# Mutations in a nanobody against the UPF0200 protein E6K06_03970

## The starting interface

The starting design was a 118-residue nanobody (VHH) that sat against a largely helical surface of the UPF0200 protein E6K06_03970, from a Euryarchaeota archaeon. All structures and effects described here came from computation rather than laboratory measurement.

Target sequence: MGRPATFSNPLRKRLSESSLSSRRVKVVCVTGMPGCGKDELLGVARDLGFSIVRMGDVVREEATRRGLPITDEAVGGMAHAERQAHGFGIWAERTLPRIRGEHVLVDGLRGRAELDVFRKAFGEGLVVLAVHASPKTRYERMMRRRRPDDAMSVEAFRVRDVRELSWGLGDVIAIADLVLVNEGSLEDFRRQARAALGRLHG

Starting nanobody sequence: QVQLVESGGGLVRPGGSLRLSCAASGSISDFLSMGWYRQAPGKQRELVARIYSDGITEYADSVKGRFTISRDNAKNAVYLQMNSLKPEDTAVYYCNARTVGRGAYDYWGQGTQVTVSS

Predicted starting complex, target first:
Amino acid sequence: MGRPATFSNPLRKRLSESSLSSRRVKVVCVTGMPGCGKDELLGVARDLGFSIVRMGDVVREEATRRGLPITDEAVGGMAHAERQAHGFGIWAERTLPRIRGEHVLVDGLRGRAELDVFRKAFGEGLVVLAVHASPKTRYERMMRRRRPDDAMSVEAFRVRDVRELSWGLGDVIAIADLVLVNEGSLEDFRRQARAALGRLHG
Amino acid sequence: QVQLVESGGGLVRPGGSLRLSCAASGSISDFLSMGWYRQAPGKQRELVARIYSDGITEYADSVKGRFTISRDNAKNAVYLQMNSLKPEDTAVYYCNARTVGRGAYDYWGQGTQVTVSS
Repeated sequence: MGRPATFSNPLRKRLSESSLSSRRVKVVCVTGMPGCGKDELLGVARDLGFSIVRMGDVVREEATRRGLPITDEAVGGMAHAERQAHGFGIWAERTLPRIRGEHVLVDGLRGRAELDVFRKAFGEGLVVLAVHASPKTRYERMMRRRRPDDAMSVEAFRVRDVRELSWGLGDVIAIADLVLVNEGSLEDFRRQARAALGRLHG
Repeated sequence: QVQLVESGGGLVRPGGSLRLSCAASGSISDFLSMGWYRQAPGKQRELVARIYSDGITEYADSVKGRFTISRDNAKNAVYLQMNSLKPEDTAVYYCNARTVGRGAYDYWGQGTQVTVSS
């Protein structure tokens, strides 16, 4: 009745686990479309001893330093203005000092300029890990979680996806070194995550 | 230390072209990115264009389609081709380089004057 949920990604297969495990990985950058399940991956990373660095925290700390109210509007407005003034890689650049030691997972990667900043800084020590779930799965999860006063519809969620893709998120996902597919049970996803992150933790 | 030297500024009529060059002195291999900023008298310095190590480029909306940034990694140099120049492009243009993080991340050149006038 439905089409196979599994999509074979040749790039994913050609970046075999063996090839990635030979790197001296220092930083794992995590990305994915809204609703893909990144929070579960972050939880597994903590359990495995990764330090978590969130780019959003860097933005909020700067907003606090400037005396701005910590609201989505004020913080988001400042973040946007900084990108206009200094380039779309600016928040990745400002995140670099927070990335210390070994086995750091960075959350919040959204664009190619940011990825380039991290690749320049860490070279072969960087792995980009994308979490993928189909639009159907993501929309169903988001609909179940929406607040009672949230008027979001499937159509509004589709519009959000288009906006995220227009900002470059799709480019980053398409060139990720590793993809974890979150279409099944939570337990299956956690198992995949543990296996992948365990190899990168080394 | 990194020193940045701009060249190629000058006087040009509206619709004309100029090519700016910025060369870094010394042995510095680890620029995170390089860019051009400009400042007109009495105005804040603003980003014009930036280029990252993998060749990704960014432009201010006011210059898109008219200006092109490029980089020669072997020379640690960046270039700005400015076409279809307008009077509002009149400014001092500064080269900028960012390096991999330590306290002071930005290096600036002395600037080169671009004047677009009939």

Residues are numbered sequentially along each chain, not by an antibody scheme. In the binder's CDR2, Tyr52 lay against target Gly89, Ala113, Asp116 and Val117, while Ser53 and Asp54 hydrogen-bonded to target Asp116. Binder Ile56 rested on target Arg112, and binder Glu58 on the target loop at Gly87 and Phe88.

From CDR3, Arg98 engaged target His86 and Glu93. Leu32 in CDR1 touched target Lys120, and framework Leu47 met target Ala85 and His86. Each variant was built on the best design so far, called the baseline, and compared with it.

## The edges of the interface

Arg102Gln/Ala104Tyr changed two CDR3 residues that had no consistent contact with the target. The pair was predicted to stabilize the complex greatly and became the baseline. Tyr104 now lay against target Glu93, while Gln102 only grazed target Arg100. Elsewhere, binder Leu32 gained a contact with target Leu96, and binder Ser33 a hydrogen bond to Glu93. The aromatic ring probably covered surface that alanine could not reach, although neither mutation was tested alone.

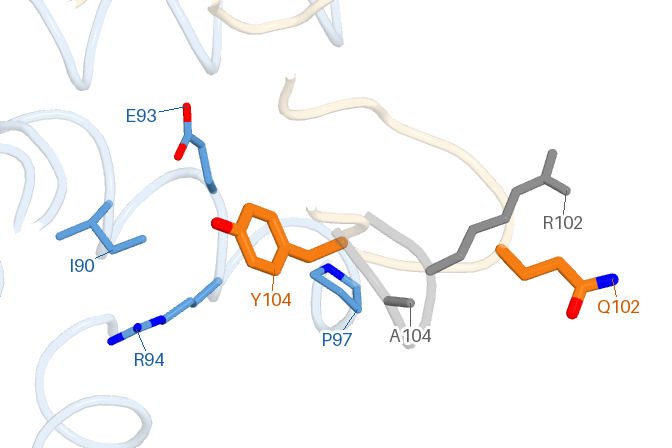
Arg102Gln/Ala104Tyr near target Ile90, Glu93, Arg94 and Pro97, with the old binder laid onto the new pose, old side chains in gray, new ones in orange and target residues in blue. Here and below, any dashes link polar atoms that lie close in one sampled model; the text goes by what most predictions agree on, which may be fewer bonds.

Asp30Ser removed a negative charge from a CDR1 residue that just brushed target Lys120. The prediction was a strongly destabilized complex, and the variant could not be placed reliably on the target. Longer-range attraction to the lysine, or an influence on CDR1 shape, may have mattered, but so light a contact did not explain the size of the loss.

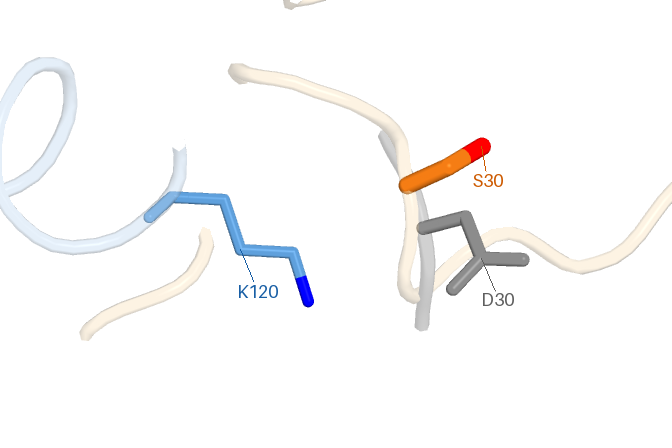
Asp30Ser beside target Lys120, with the variant laid onto the baseline pose.

Glu58Tyr/Tyr104His altered two separate patches. Binder Glu58 had rested on target Gly87 and Phe88 and hydrogen-bonded to the Phe88 backbone, while Tyr104 had covered target Glu93. Together the mutations were predicted to destabilize the complex severely, and no trustworthy binding arrangement emerged. A ring at 58 may have fitted the target loop poorly, or the smaller histidine may have covered too little surface.

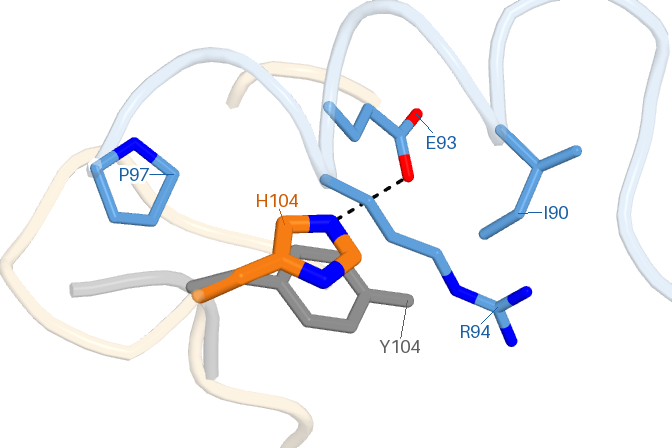
Tyr104His among target Ile90, Glu93, Arg94 and Pro97.

## The helix carrying target Asp116 and Lys120

Ser53Ala removed a hydroxyl from CDR2. The serine had touched target Lys120 and hydrogen-bonded to target Asp116 through both its side chain and its backbone. This mutation was predicted to stabilize the complex and was carried forward. Ala53 kept the backbone bond and the Lys120 contact, losing only the side-chain bond. A hydroxyl must shed water to enter an interface, and its hydrogen bond here may not have repaid that cost.

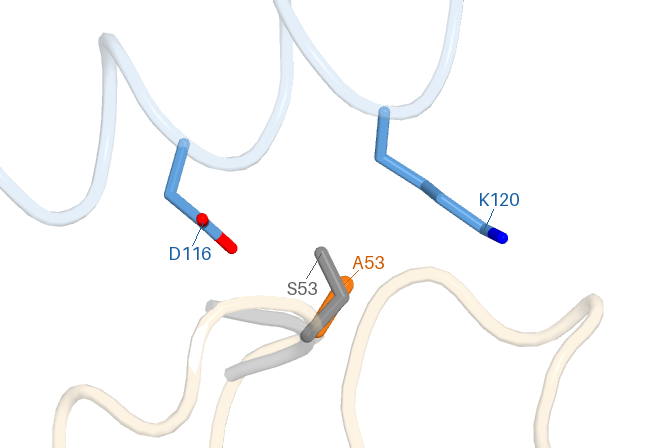
Ser53Ala next to target Asp116 and Lys120.

Ile56Ser put a small polar residue in place of a branched hydrophobic one that leaned on target Arg112 and Asp116. A large destabilization was predicted, leaving the binder's position uncertain. Charged side chains also have hydrocarbon segments, and isoleucine probably covered these in a way that serine could not.

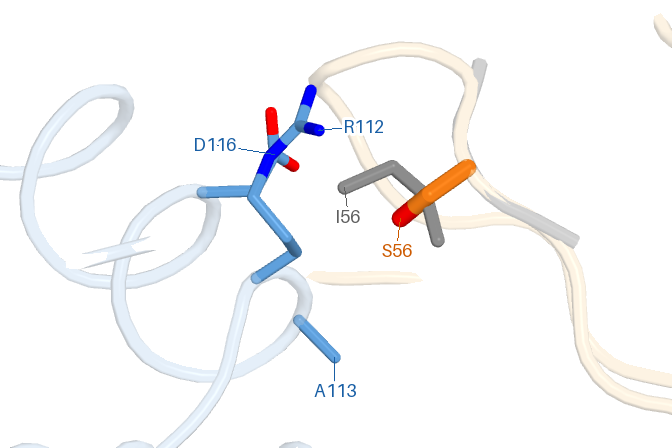
Ile56Ser laid onto the baseline pose, with target Arg112, Ala113 and Asp116.

Phe31Val shrank a CDR1 residue that had only a glancing contact with target Lys120. It was predicted to destabilize the complex, so Phe31 stayed. Valine grazed the lysine much as before, but the backbone hydrogen bond from binder Ser29 to Lys120 disappeared. This suggested that the phenyl ring acted indirectly, by supporting the shape of CDR1.

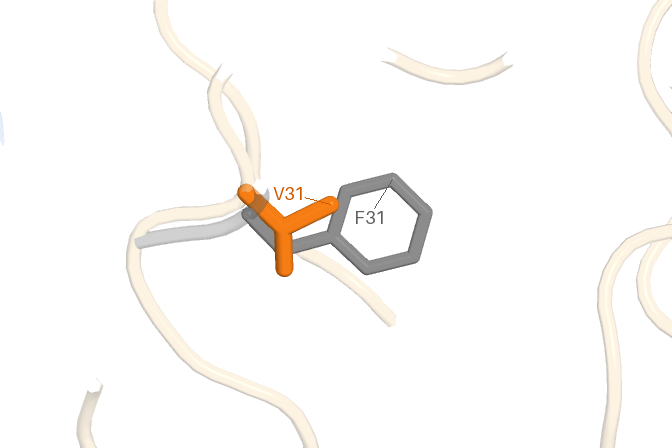
Phe31Val, with no target residue near enough to be drawn.

## The target loop and its flanking helices

Tyr52Arg replaced the CDR2 tyrosine that lay across target Gly89, Ala113, Asp116 and Val117 and hydrogen-bonded to the backbone of Phe88 and Gly89. The complex was predicted to be far less stable, with no dependable placement of the binder. Although arginine could in principle pair with Asp116, it probably could not reproduce the fit of a rigid ring against small, nonpolar residues.

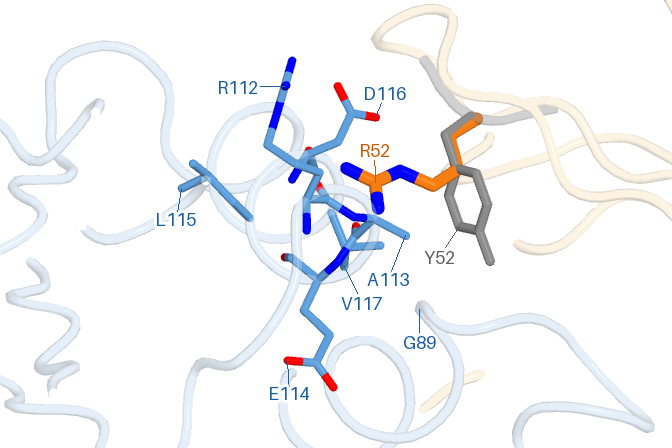
Tyr52Arg laid onto the baseline pose, near target Gly89, Arg112, Ala113, Asp116 and Val117.

Ser33Ile/Arg50Tyr exchanged two hydrogen-bonding residues of the binder. Ser33 had bonded to target Glu93, and Arg50 to the backbone of target His86. The combination was predicted to destabilize the complex sharply, and its new contacts could not be assigned. Isoleucine has no side-chain donor and tyrosine presents one in a different geometry from arginine, so losing either bond could have contributed.

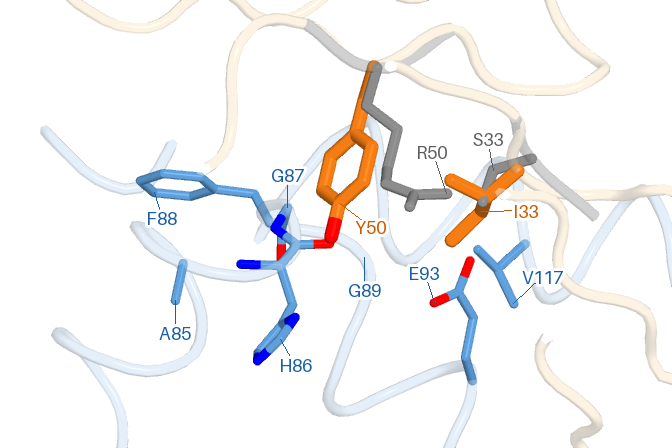
Ser33Ile/Arg50Tyr laid onto the baseline pose, with target Ala85 through Gly89, Glu93 and Val117.

Ala53Tyr/Glu58Phe introduced two aromatic rings into CDR2. Ala53 had touched target Lys120 and made a backbone bond to Asp116, while Glu58 had held the target loop at Gly87 and Phe88. Heavy destabilization was predicted, without a well-defined pose. Tyrosine may have crowded the helix at position 53. Both variants with a ring at 58 fared badly, consistent with a need for glutamate's hydrogen bond, but each carried a second mutation.

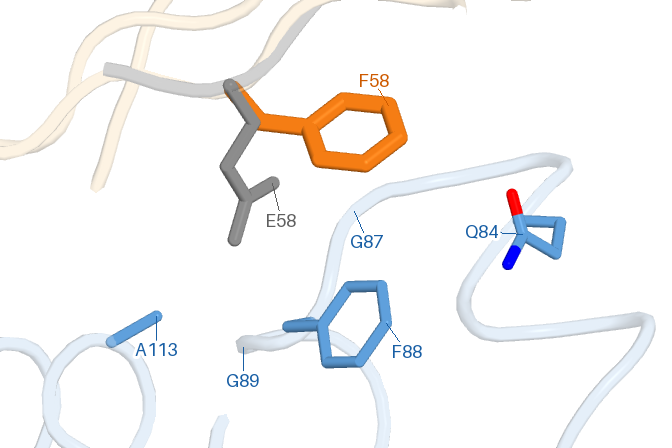
Glu58Phe laid onto the baseline pose, near target Gln84, Gly87, Phe88, Gly89 and Ala113.

Tyr52Lys put a flexible amine-tipped chain where tyrosine had linked the target backbone at Phe88 and Gly89 with the helix bearing Ala113, Asp116 and Val117. This was predicted to destabilize the complex greatly, and the binder found no convincing position. As with arginine, a positive charge near Asp116 apparently could not make up for the missing ring and hydroxyl.

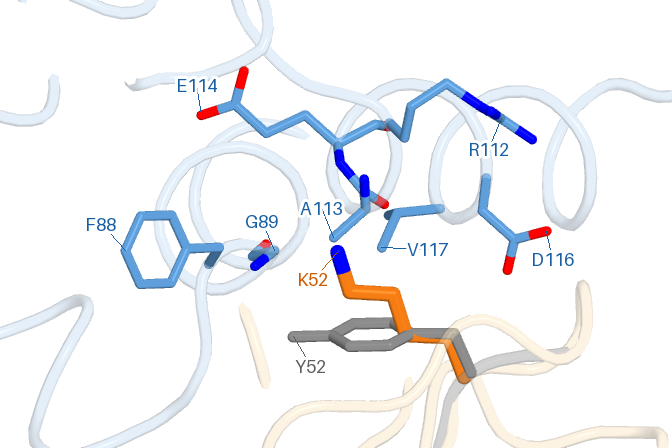
Tyr52Lys laid onto the baseline pose, near target Phe88, Gly89, Ala113, Asp116 and Val117.

## Around target Glu93 and Leu96

Leu32Ile moved the branch point of a CDR1 side chain that rested on target Glu93 and Leu96. The predicted effect was a less stable complex. Ile32 still touched Glu93 but met target Val117 and Lys120 instead of Leu96. Binder Tyr37 also lost a hydrogen bond to target His86, and binder Arg98 lost its close packing against Glu93. Since the two isomers are similarly hydrophobic, shape was the likely cause, with effects that spread to other contacts.

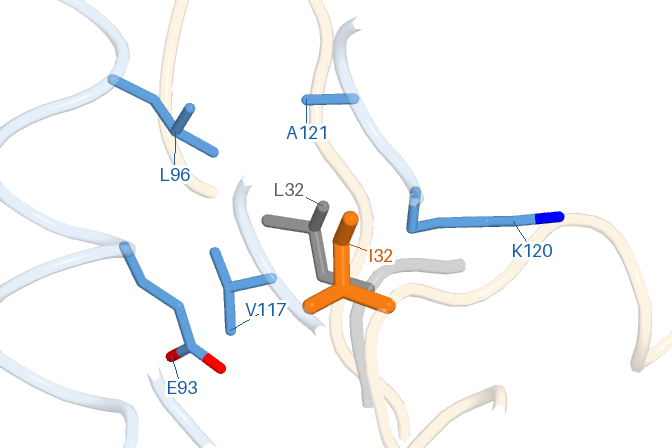
Leu32Ile among target Glu93, Leu96, Val117, Lys120 and Ala121.

Arg98Lys kept the positive charge of a CDR3 residue that lay against target His86 and Glu93. The arginine had hydrogen-bonded to both the backbone and side chain of His86 and formed a salt bridge with Glu93. Lysine was predicted to destabilize the complex severely, leaving no reliable pose. Arginine's flat guanidinium group can donate hydrogen bonds in several directions, and a shorter chain with a single amine probably could not serve both target residues.

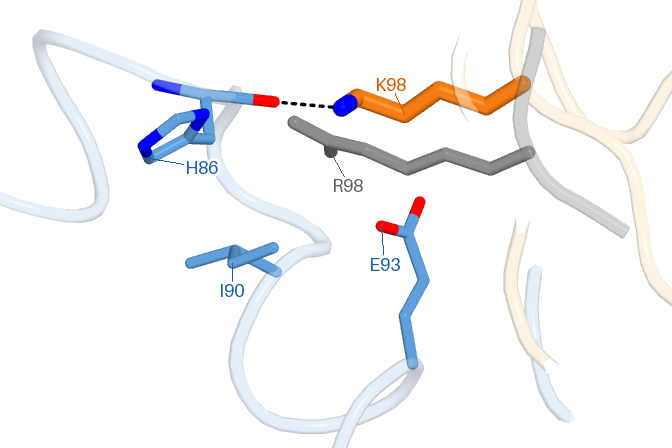
Arg98Lys with target His86, Ile90 and Glu93.

Ser33Gln/Val100Ile enlarged two binder residues while preserving their general character. Ser33 had hydrogen-bonded to target Glu93, and Val100 had sat against target Leu96. A major loss of stability was predicted, and the binding geometry was unresolved. Either site may have lacked room. Both larger replacements for Ser33 appeared in strongly destabilized variants, though neither was tested alone.

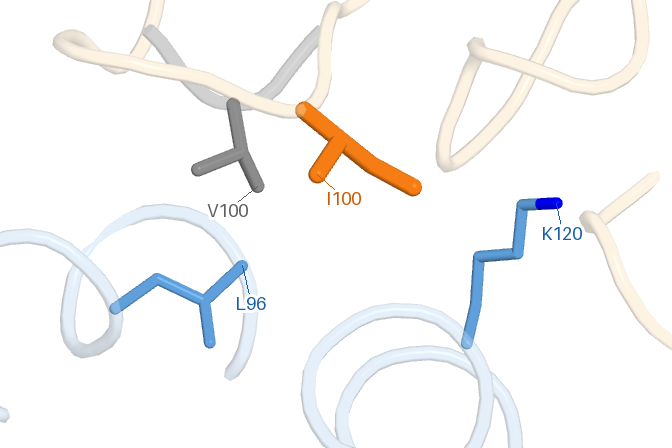
Val100Ile laid onto the baseline pose, with target Leu96 and Lys120.

## CDR2 against target Asp116

Tyr52Ser retained a hydroxyl but removed the ring that had covered target Gly89, Ala113, Asp116 and Val117. The mutation was predicted to destabilize the complex strongly, and no credible placement resulted. Serine was presumably too short to fill the space or reach the target backbone at Phe88 and Gly89. Taken with arginine and lysine, it pointed to a need for tyrosine's size and shape, although no other aromatic residue was tried.

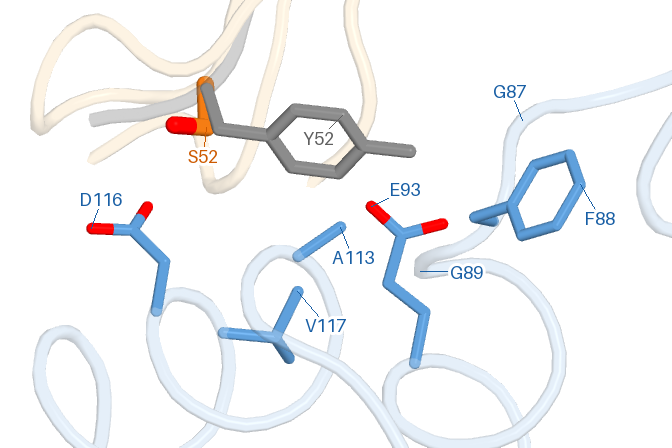
Tyr52Ser laid onto the baseline pose, near target Phe88, Gly89, Ala113, Asp116 and Val117.

Asp54Leu replaced a CDR2 residue that touched target Asp116 and bonded to it through the backbone, with the two carboxylates close together. It was predicted to stabilize the complex and joined the baseline. Leu54 kept the backbone bond and lay against target Asp116, Arg119 and Lys120. Binder Gly55 and Ile56 gained backbone hydrogen bonds to Asp116, and Ile56 also reached target Ala113. Removing the charge repulsion probably let CDR2 settle around Asp116, while leucine covered the hydrocarbon stems of the basic residues nearby.

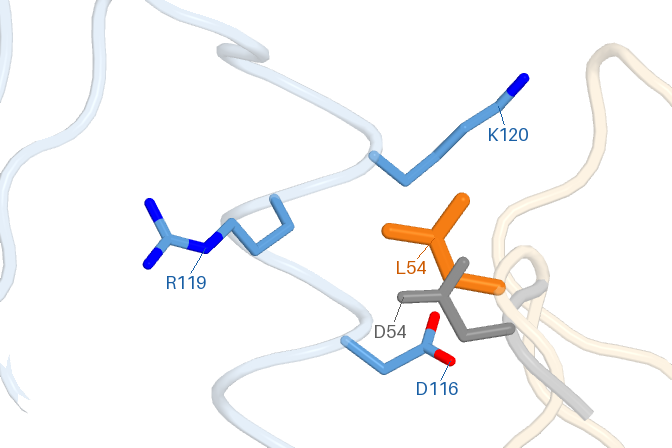
Asp54Leu with target Asp116, Arg119 and Lys120.

## The complete interface

The best design overall carried Ser53Ala/Asp54Leu/Arg102Gln/Ala104Tyr. It was predicted to form a far more stable complex than the starting design, and its interface was modelled with confidence.

Final nanobody sequence: QVQLVESGGGLVRPGGSLRLSCAASGSISDFLSMGWYRQAPGKQRELVARIYALGITEYADSVKGRFTISRDNAKNAVYLQMNSLKPEDTAVYYCNARTVGQGYYDYWGQGTQVTVSS

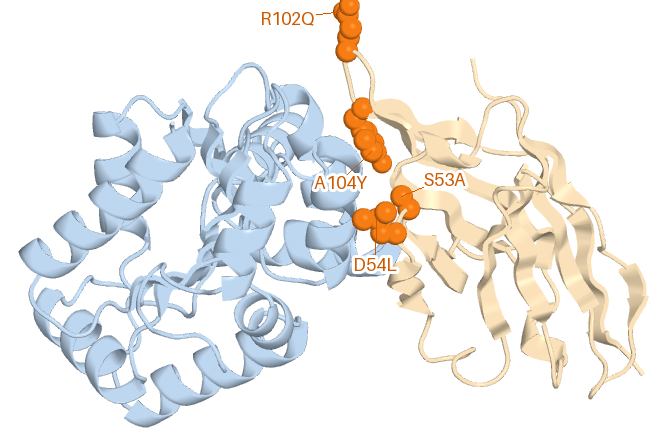
The whole final complex, with the target in pale blue, the binder in pale orange and the side chains that differ from the start as orange spheres.

## What the target wants from a binder

The predictions favored a CDR2 that offered backbone hydrogen bonds to target Asp116 from binder positions 53 to 56, with a small alanine at 53 and larger hydrophobic side chains at 54 and 56. They also favored tyrosine at 52, bridging the target loop and helix, and arginine at 98, joining target His86 and Glu93. In CDR1, leucine suited position 32, and Asp30 and Phe31 were worth keeping despite little direct contact.

Support for other binder positions came only from paired mutations. It pointed to tyrosine at 104, which in the final design covered target Ile90, Glu93 and Arg94, to a compact valine at 100, and to the hydrogen bonds of Ser33, Arg50 and Glu58.

The predictions argued against an acidic side chain at 54, basic or small residues at 52, a small polar residue at 56 and, less certainly, added bulk at 33, 53 or 58. Even the conservative Leu32Ile and Arg98Lys were disfavored, suggesting that a binder must match this surface in shape and hydrogen-bond geometry as well as in charge and hydrophobicity.